The surface this nanobody covers is a patch of short strands and neighbouring loops, where charged side chains lie among tyrosines and aliphatic residues. It belongs to mitochondrial ribosomal protein S34 from Chloropicon roscoffensis. All structures and binding outcomes here are computed, and none has been checked by experiment.

Target sequence: MAAPLKQGVKLFEIVKKLPGLGIGRTVTRVTWPSDSYWRIVDVKPKVDGNSGKIWGYKVWKGEKQTSDHCKVFGSAKKVWTLLPKDAHPEKL

Starting nanobody: EVQLVESGGGLVRAGGSLRLSCAASLRPYLFALLYMGWFRQDPGKEREFVAAIEGKSGRTSYPDSVKGRFTISKDNARNAVYLQMNNLKPEDTAVYYCAVGRFFTRSESEYPYWGQGTQVTVSS

In silico complex, binder last:
């Protein structure tokens, strides 16, 4: 294979650097189809500030897959990237 | 704020066609990112999902009751969504509502904004 695919980071590495721990922001994986993402709703850091629990809701090809407060699966995998603020507007 | 205005309803004989229009008061950029749906309702009954269209891809969804007869379309340049209704039947008689939301869904609870509705009456 030629160049390797883009790689992401652990989800907590993204949210810990964001204002408000990234609540309201959307994250995805480079391998996912369009309009597929999690929106971050809640974050509970551990004492060390480098890990913790993250909740949100998942959208897959535009279809909401979960309740509004669902634990994000696979958050510890190095596969996550941050989407621009305006990629998926929350308010109309 | 979002405003949706439906038009094109009326009286038509069974087997006929109508084209409904829905104009949205949204910035064109925002409209292009959103999801539109059509619902219908008889008095005293729950709203029934009729059609949805995905913002970017134009992917559509229909229940079996209208599949093959109704077509939803979206014109981002005109901030409008349409419902072409062919081979109309008396059971299609209802008030038809346009709705806008953030998800590709059949669930009315996921659409925060609605039009006033337009009456469609299909006579036998």
């Amino acid at each position: 294979m030629a160049a390797p695919l883009k790689q992401g980071v652990k989800l907590f590495e993204i949210v810990k650097k964001l204002p408000g721990l990234g609540i309201g922001r959307t994250v995805t994986r480079v391998t996912w189809p369009s309009d597929s993402y999690w929106r971050i709703v809640d974050v509970k850091p551990k004492v060390d500030g480098n890990s913790g629990k993250i909740w949100g809701y998942k959208v897959w090809k535009g279809e909401k897959q979960t309740s509004d407060h669902c634990k994000v699966f696979g958050s510890a995998k190095k596969v996550w990237t941050l989407l621009p603020k305006d990629a998926h507007p929350e308010k109309l | 704020e979002v405003q949706l205005v439906e038009s094109g309803g009326g009286l038509v004989r069974a087997g006929g066609s109508l084209r409904l229009s829905c104009a949205a008061s949204l910035r064109p950029y925002l409209f292009a990112l959103l999801y539109m749906g059509w619902f219908r309702q008889d008095p005293g009954k729950e709203r029934e999902f009729v059609a949805a269209i995905e913002g970017k891809s134009g992917r559509t969804s229909y229940p079996d009751s209208v599949k093959g007869r109704f077509t939803i379309s979206k014109d981002n340049a005109r901030n409008a969504v349409y419902l072409q209704m062919n081979n109309l039947k008396p059971e299609d008689t209802a008030v038809y509502y346009c709705a806008v939301g953030r998800f590709f869904t059949r669930s009315e609870s996921e659409y925060p904004y609605w039009g006033q509705g337009t009456q469609v009456t299909v006579s036998s």

Numbering runs sequentially along each chain, without an antibody scheme. Each round mutates the binder and is compared with the baseline, the best design so far.

In CDR3, Phe103 rests against the target's Tyr57, Val59 and Lys64. What is expected of Phe103Tyr?

Binding is likely impaired, and the baseline stays. The variant finds no reliable placement on the target. The added hydroxyl may suit this largely nonpolar contact poorly.

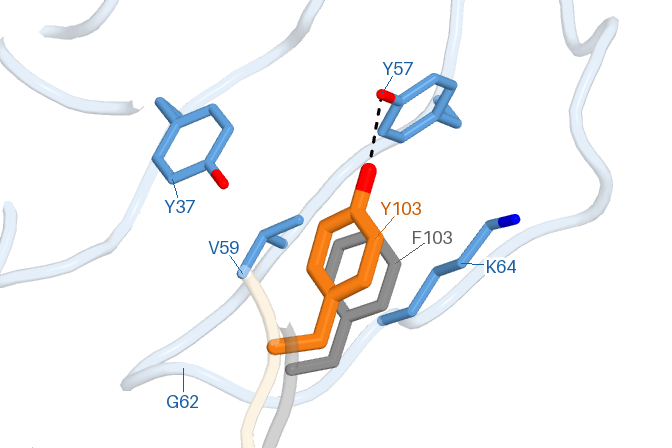
Phe103Tyr near the target's Tyr57, Val59 and Lys64, with the old side chain gray, the new one orange and target residues blue. Throughout, dashed lines are the polar contacts of just the one model drawn; the text follows the consensus of the predictions, so the two can differ.

In CDR1, Tyr29 grazes the target's Asp86 and Leu34 lies against its Leu92. How do Tyr29Phe and Leu34Phe affect binding?

The prediction is weaker binding, so both are dropped. No trustworthy complex emerges to show whether the lost hydroxyl or the larger ring is responsible.

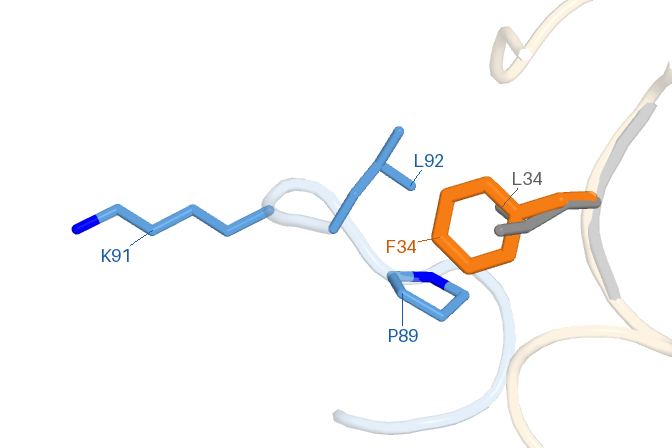
Leu34Phe overlaid beside the target's Pro89, Lys91 and Leu92.

CDR3's Arg102 hydrogen-bonds to the target's Tyr57 and Glu90 backbone, close to its like-charged Arg39. Should Arg102Tyr be adopted with Phe103Gln, which replaces the ring on the target's Tyr57, Val59 and Lys64?

No; the pair is predicted to undermine binding, and its placement is uncertain. Losing arginine's hydrogen bonds or phenylalanine's nonpolar face could each be costly.

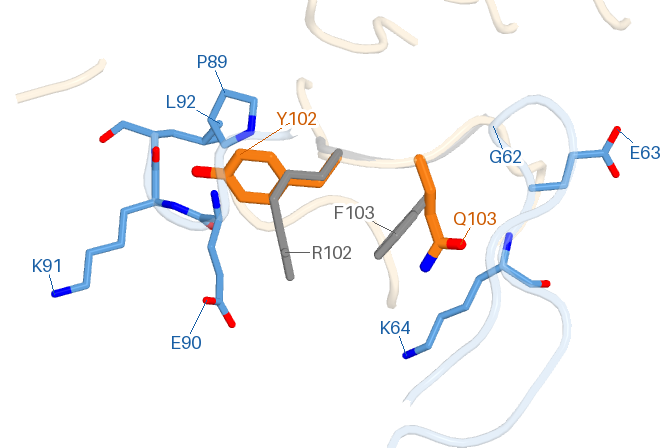
Arg102Tyr and Phe103Gln overlaid near the target's Lys64, Glu90 and Leu92.

Leu26 in CDR1 has no lasting target contact, while Lys56 in CDR2 forms a salt bridge with the target's Asp35. Do Leu26His and Lys56Arg make the binder less effective?

No, it is predicted to be more effective, and this becomes the baseline. Arg56 keeps the salt bridge, while His26 and Arg102 now touch the target's Leu92. The extra packing may help, but neither mutation can claim the gain alone.

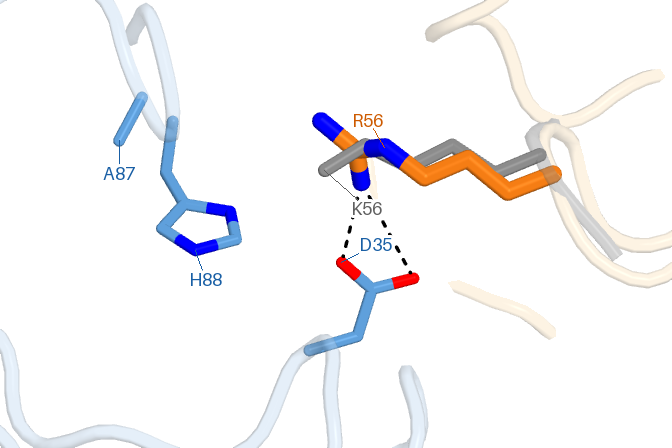
Lys56Arg with the target's Asp35, Ala87 and His88.

Tyr29 now makes no consistent contact, and Glu54 in CDR2 sits near the target's equally negative Asp35. What is the outlook for Tyr29Glu with Glu54Thr?

Binding is likely improved, and both are carried forward. Glu29 stays clear of the target and Thr54 only brushes Asp35. Relief of charge repulsion is a plausible reason, though not isolated, and the gain comes despite lost salt bridges from the binder's Arg56 and Glu110.

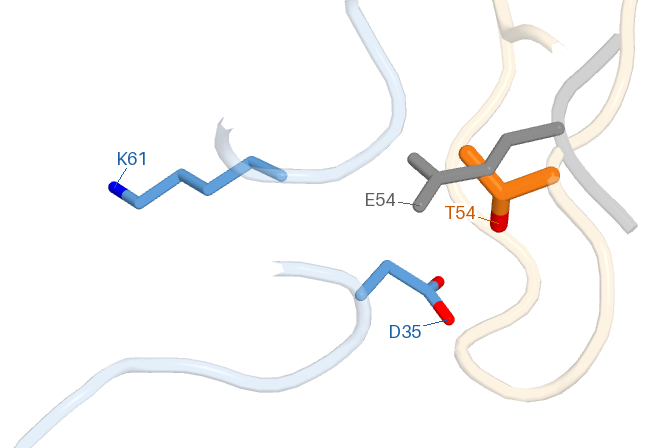
Glu54Thr beside the target's Asp35 and Lys61.

Phe103 still lies on the target's Tyr57, Val59 and Lys64. How does Phe103Tyr fare on this baseline?

Predicted binding is impaired, so phenylalanine stays. Tyr103 retains Val59 and Lys64 but loses the target's Tyr57, as does the hydrogen bond from Arg102. The hydroxyl seems to disturb the fit around that tyrosine.

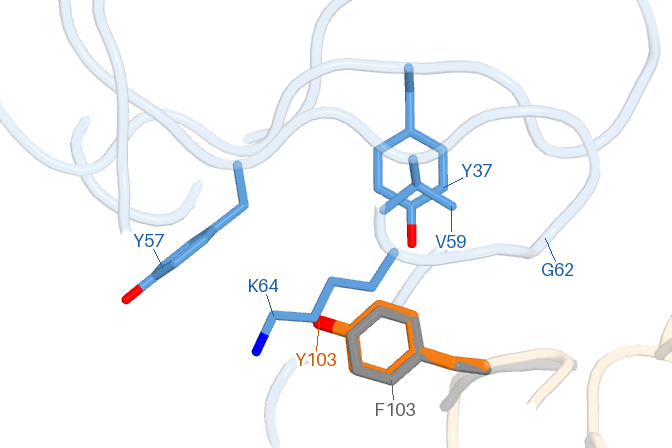
Phe103Tyr among the target's Tyr37, Tyr57, Val59 and Lys64.

Phe104 in CDR3 covers the target's Gly62 and Glu63, with a backbone-to-backbone hydrogen bond to Gly62. Is Phe104Leu worth keeping?

Yes; it is predicted to boost binding and joins the baseline. Leucine preserves those contacts. In CDR2, Ser57 gains a hydrogen bond to the target's Asp35, and Arg59 shifts its own from the target's Lys61 backbone to Ser34. The smaller side chain may let CDR2 settle differently.

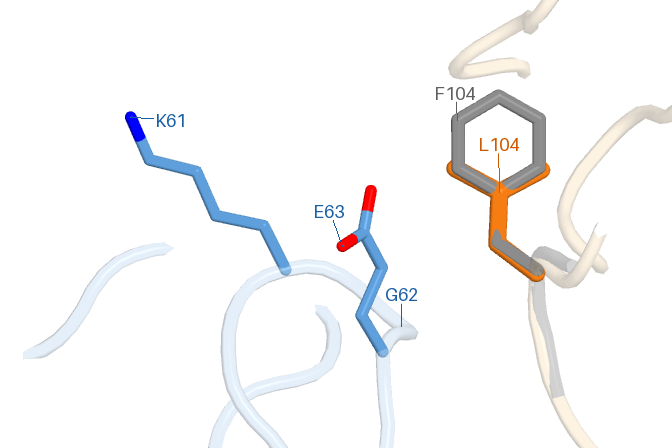
Phe104Leu against the target's Lys61, Gly62 and Glu63.

The binder's Arg59 bonds to the target's Ser34 and leans on its like-charged Lys61, while Leu104 covers its Gly62 and Glu63. Do Arg59Gln and Leu104Ile weaken binding?

Yes, by a large margin in the prediction, and neither is kept. Gln59 loses the Ser34 bond and scarcely reaches Lys61. Ile104 keeps leucine's contacts and adds a backbone bond to the target's Lys64. The lost arginine contacts may matter, but isoleucine's branching near the backbone could too.

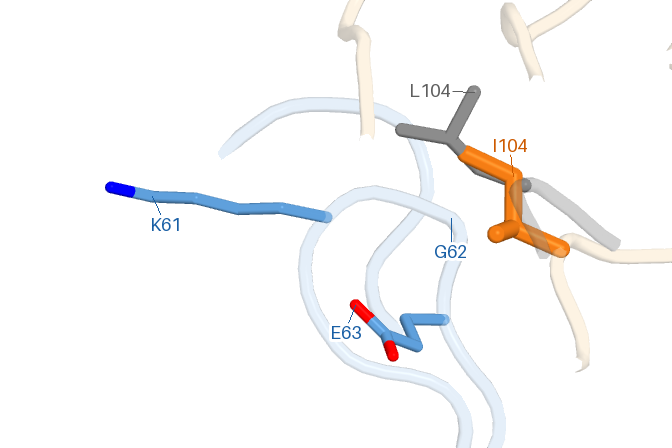
Leu104Ile with the target's Lys61, Gly62 and Glu63.

Thr54 skims the target's Asp35 and Lys61, and Leu104 rests on its Gly62 and Glu63. What should we expect from Thr54Arg with Leu104Ser?

Binding is likely much impaired, leaving the baseline in place. The variant has no dependable pose. Serine gives up nonpolar surface, and arginine may crowd or repel Lys61, but their effects cannot be separated.

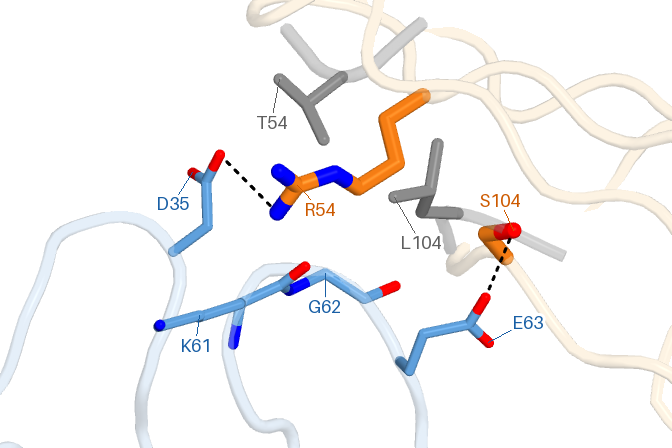
Thr54Arg and Leu104Ser near the target's Asp35, Lys61, Gly62 and Glu63.

Leu33 in CDR1 touches the target's Pro89. What does Leu33Ile do?

Predicted binding is essentially unchanged, and the baseline keeps leucine. Isoleucine meets the same proline, suggesting that either aliphatic shape serves.

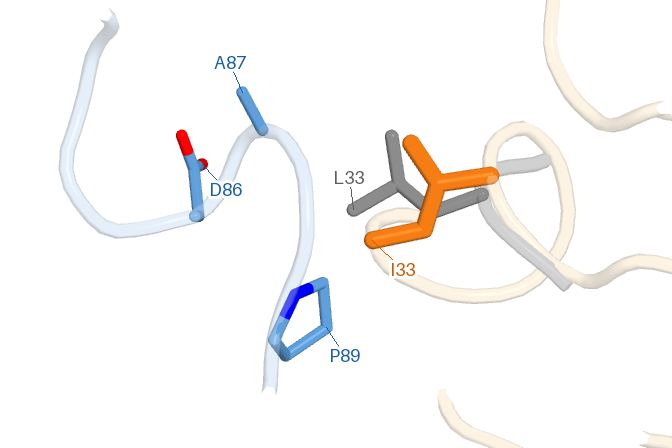
Leu33Ile near the target's Asp86, Ala87 and Pro89.

CDR1's Tyr35 hydrogen-bonds to the target's Asp35 and lies on its Gly62, while Thr54 lightly touches its Asp35 and Lys61. Should Tyr35Arg and Thr54Ser go forward?

No; they are expected to undermine binding severely, and no convincing complex forms. Arginine could in principle pair with the aspartate, but may not replace a ring lying flat on glycine. Serine's share in the loss is unknown.

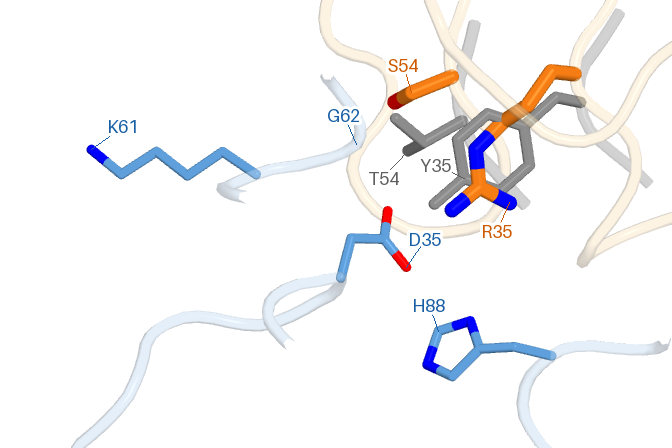
Tyr35Arg and Thr54Ser with the target's Asp35, Lys61, Gly62 and His88.

His26 now only grazes the target's Leu92. Does reverting it with His26Leu make the binder less effective?

No; it is predicted to be about equally effective, and histidine stays. Leu26 makes no stable contact, while the binder's Leu30 picks up the target's Pro89. Position 26 appears to contribute little here.

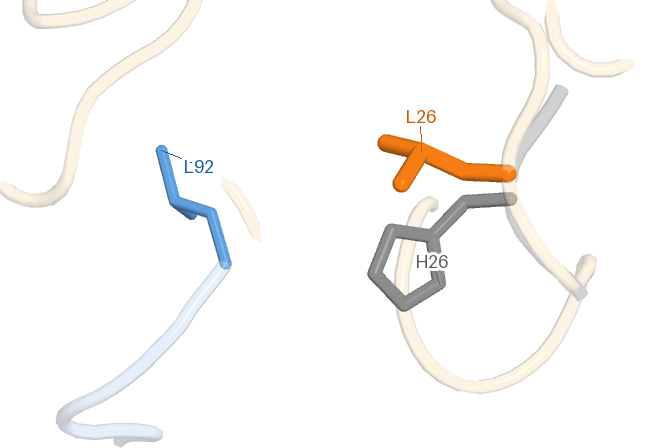
His26Leu beside the target's Leu92.

Arg102 bonds to the target's Tyr57 and contacts its Glu90 and Leu92, near Arg39; Leu104 lies over its Gly62 and Glu63. What is the likely result of Arg102Glu with Leu104Phe?

Predicted binding falls sharply, with no reliable pose, and both are discarded. Earlier baselines accommodated Phe104, so suspicion falls on Glu102, though it is not tested alone. It might complement the target's Arg39, but is shorter than arginine and could repel Glu90.

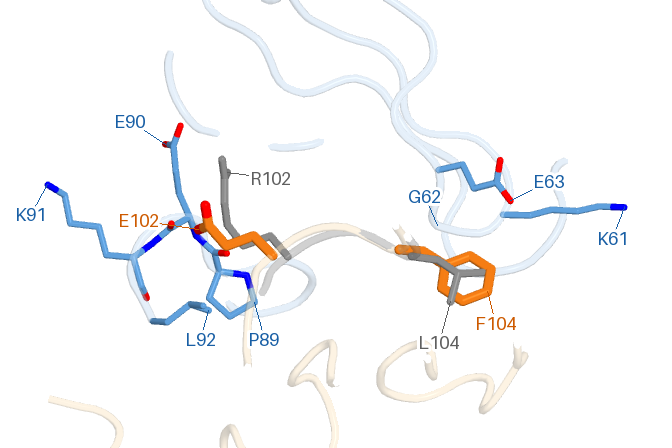
Arg102Glu and Leu104Phe overlaid near the target's Gly62, Glu63, Glu90 and Leu92.

Thr54 just reaches the target's Asp35 and Lys61, and Tyr113 in CDR3 presses on its Leu92. How does binding respond to Thr54Tyr with Tyr113Gln?

It is greatly impaired in the model, so the baseline holds. Tyr54 hydrogen-bonds to the target's Asp35, but the binder's Tyr35 loses that partner, and Arg59 and Arg102 lose their bonds to the target's Ser34 and Tyr57. Gln113 hardly meets Leu92. The new bond apparently cannot repay these losses.

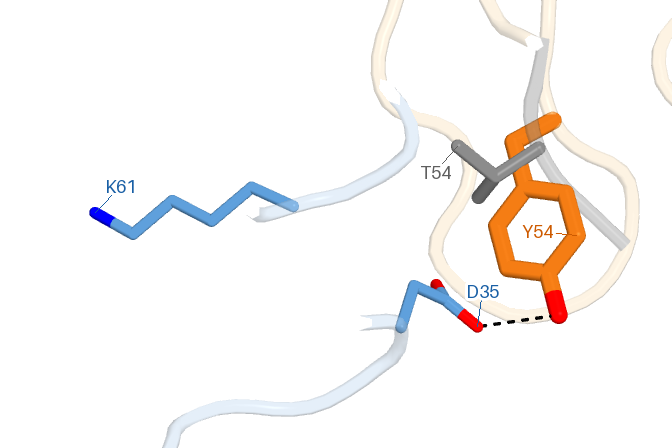
Thr54Tyr beside the target's Asp35 and Lys61.

Leu34 has only faint contact with the target's Leu92, and Ser57 hydrogen-bonds to its Asp35. Should Leu34Trp and Ser57Asn be taken up?

Yes; they are predicted to strengthen binding and make the new baseline. The pose shifts. Trp34 lies on the target's Ala87 and bonds to its Asp86 backbone. Asn57 holds the target's Asp35 through both backbone and side chain, and bonds to its Lys61 backbone. The binder's Arg27 also gains a salt bridge to Asp86. Better anchoring of both CDRs plausibly outweighs the contacts lost elsewhere, though the credit cannot be divided.

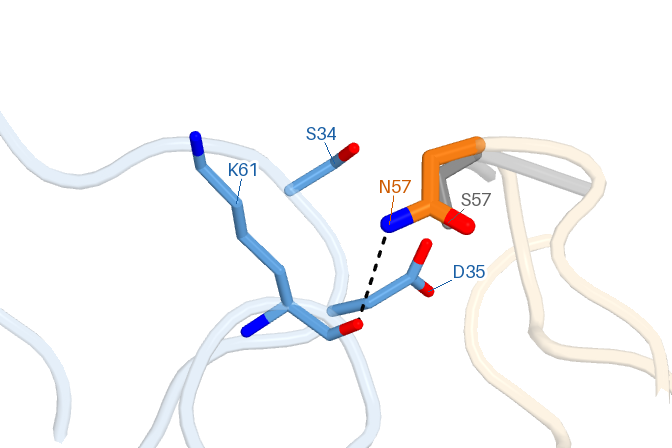
Ser57Asn with the target's Ser34, Asp35 and Lys61, the old binder overlaid on the new pose.

Thr54 now sits against the target's Asp35, while Asn57 bonds to that aspartate and the target's Lys61 backbone. Do Thr54Asn and Asn57His reduce binding?

Yes, the predicted loss is large, and neither is retained. Asn54 bonds to Asp35, but His57 merely rests on the target's Ser34 and Asp35. The pose moves, and the binder's Arg27 and Leu30 release the target's Asp86. Losing the Asn57 hydrogen bonds is a likely contributor.

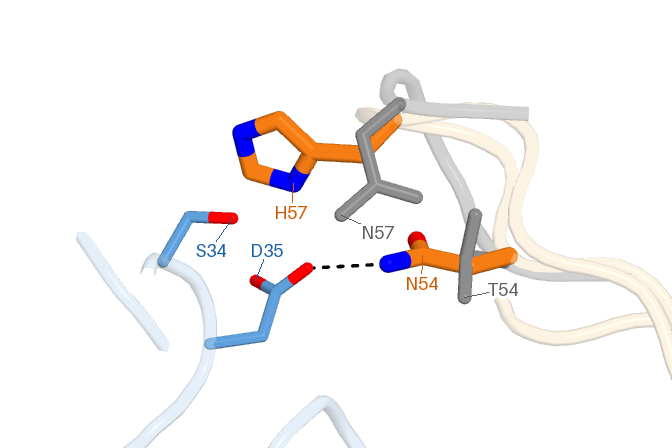
Thr54Asn and Asn57His near the target's Ser34 and Asp35, the old binder overlaid on the new pose.

With Asn57 linking the target's Asp35 and Lys61 backbone, what is expected of Asn57Lys alone?

Binding is likely much impaired, and asparagine stays. Despite its complementary charge, lysine only skims the target's Ser34 and Asp35, and the binder's Tyr35 and Thr54 lose contacts too. This site seems to need a short hydrogen-bonding group more than a positive charge.

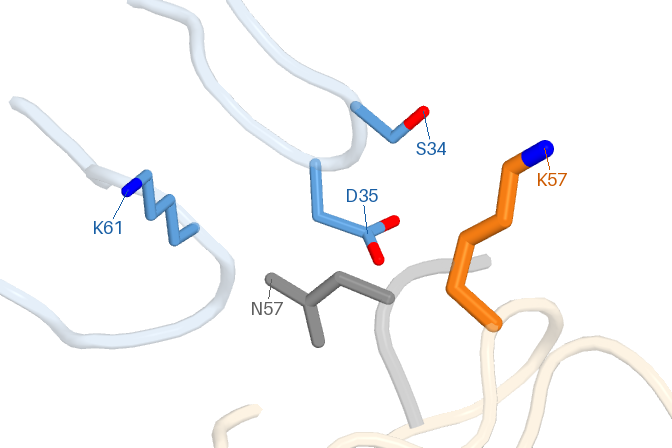
Asn57Lys with the target's Ser34, Asp35 and Lys61.

The best design overall carries Leu26His, Tyr29Glu, Leu34Trp, Glu54Thr, Lys56Arg, Ser57Asn and Phe104Leu. It is predicted to bind far better than the starting nanobody, with moderate confidence in the modelled interface.

Final sequence: EVQLVESGGGLVRAGGSLRLSCAASHRPELFALWYMGWFRQDPGKEREFVAAITGRNGRTSYPDSVKGRFTISKDNARNAVYLQMNNLKPEDTAVYYCAVGRFLTRSESEYPYWGQGTQVTVSS

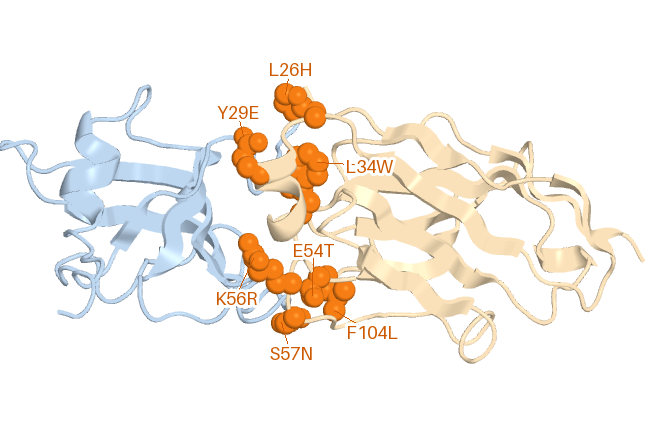
The final complex, with the target pale blue, the binder pale orange and side chains that differ from the start as orange spheres.

So what does this target want from a binder?

Around the target's Asp35, the predictions favor compact, neutral hydrogen-bonding partners: Asn57, supported by Thr54 and the CDR2 backbone. On its Tyr57, Val59 and Lys64 they favor Phe103, and over its Gly62, Leu104 and the ring of Tyr35. Along the target's loop from Pro84 to Lys91, the favored design uses Trp34, the Arg27 salt bridge, and packing from Leu30, Leu33, Pro112 and Tyr113. Binder positions 26 and 33 tolerate the swaps tried.

The clearest things to avoid are tyrosine at binder position 103 and lysine at 57. Evidence from paired mutations also cautions against an acid at 54 and against replacing Tyr35, Arg59, Arg102 or Tyr113. Throughout, the predictions favor a close fit and preserved hydrogen bonds over simply offering an opposite charge.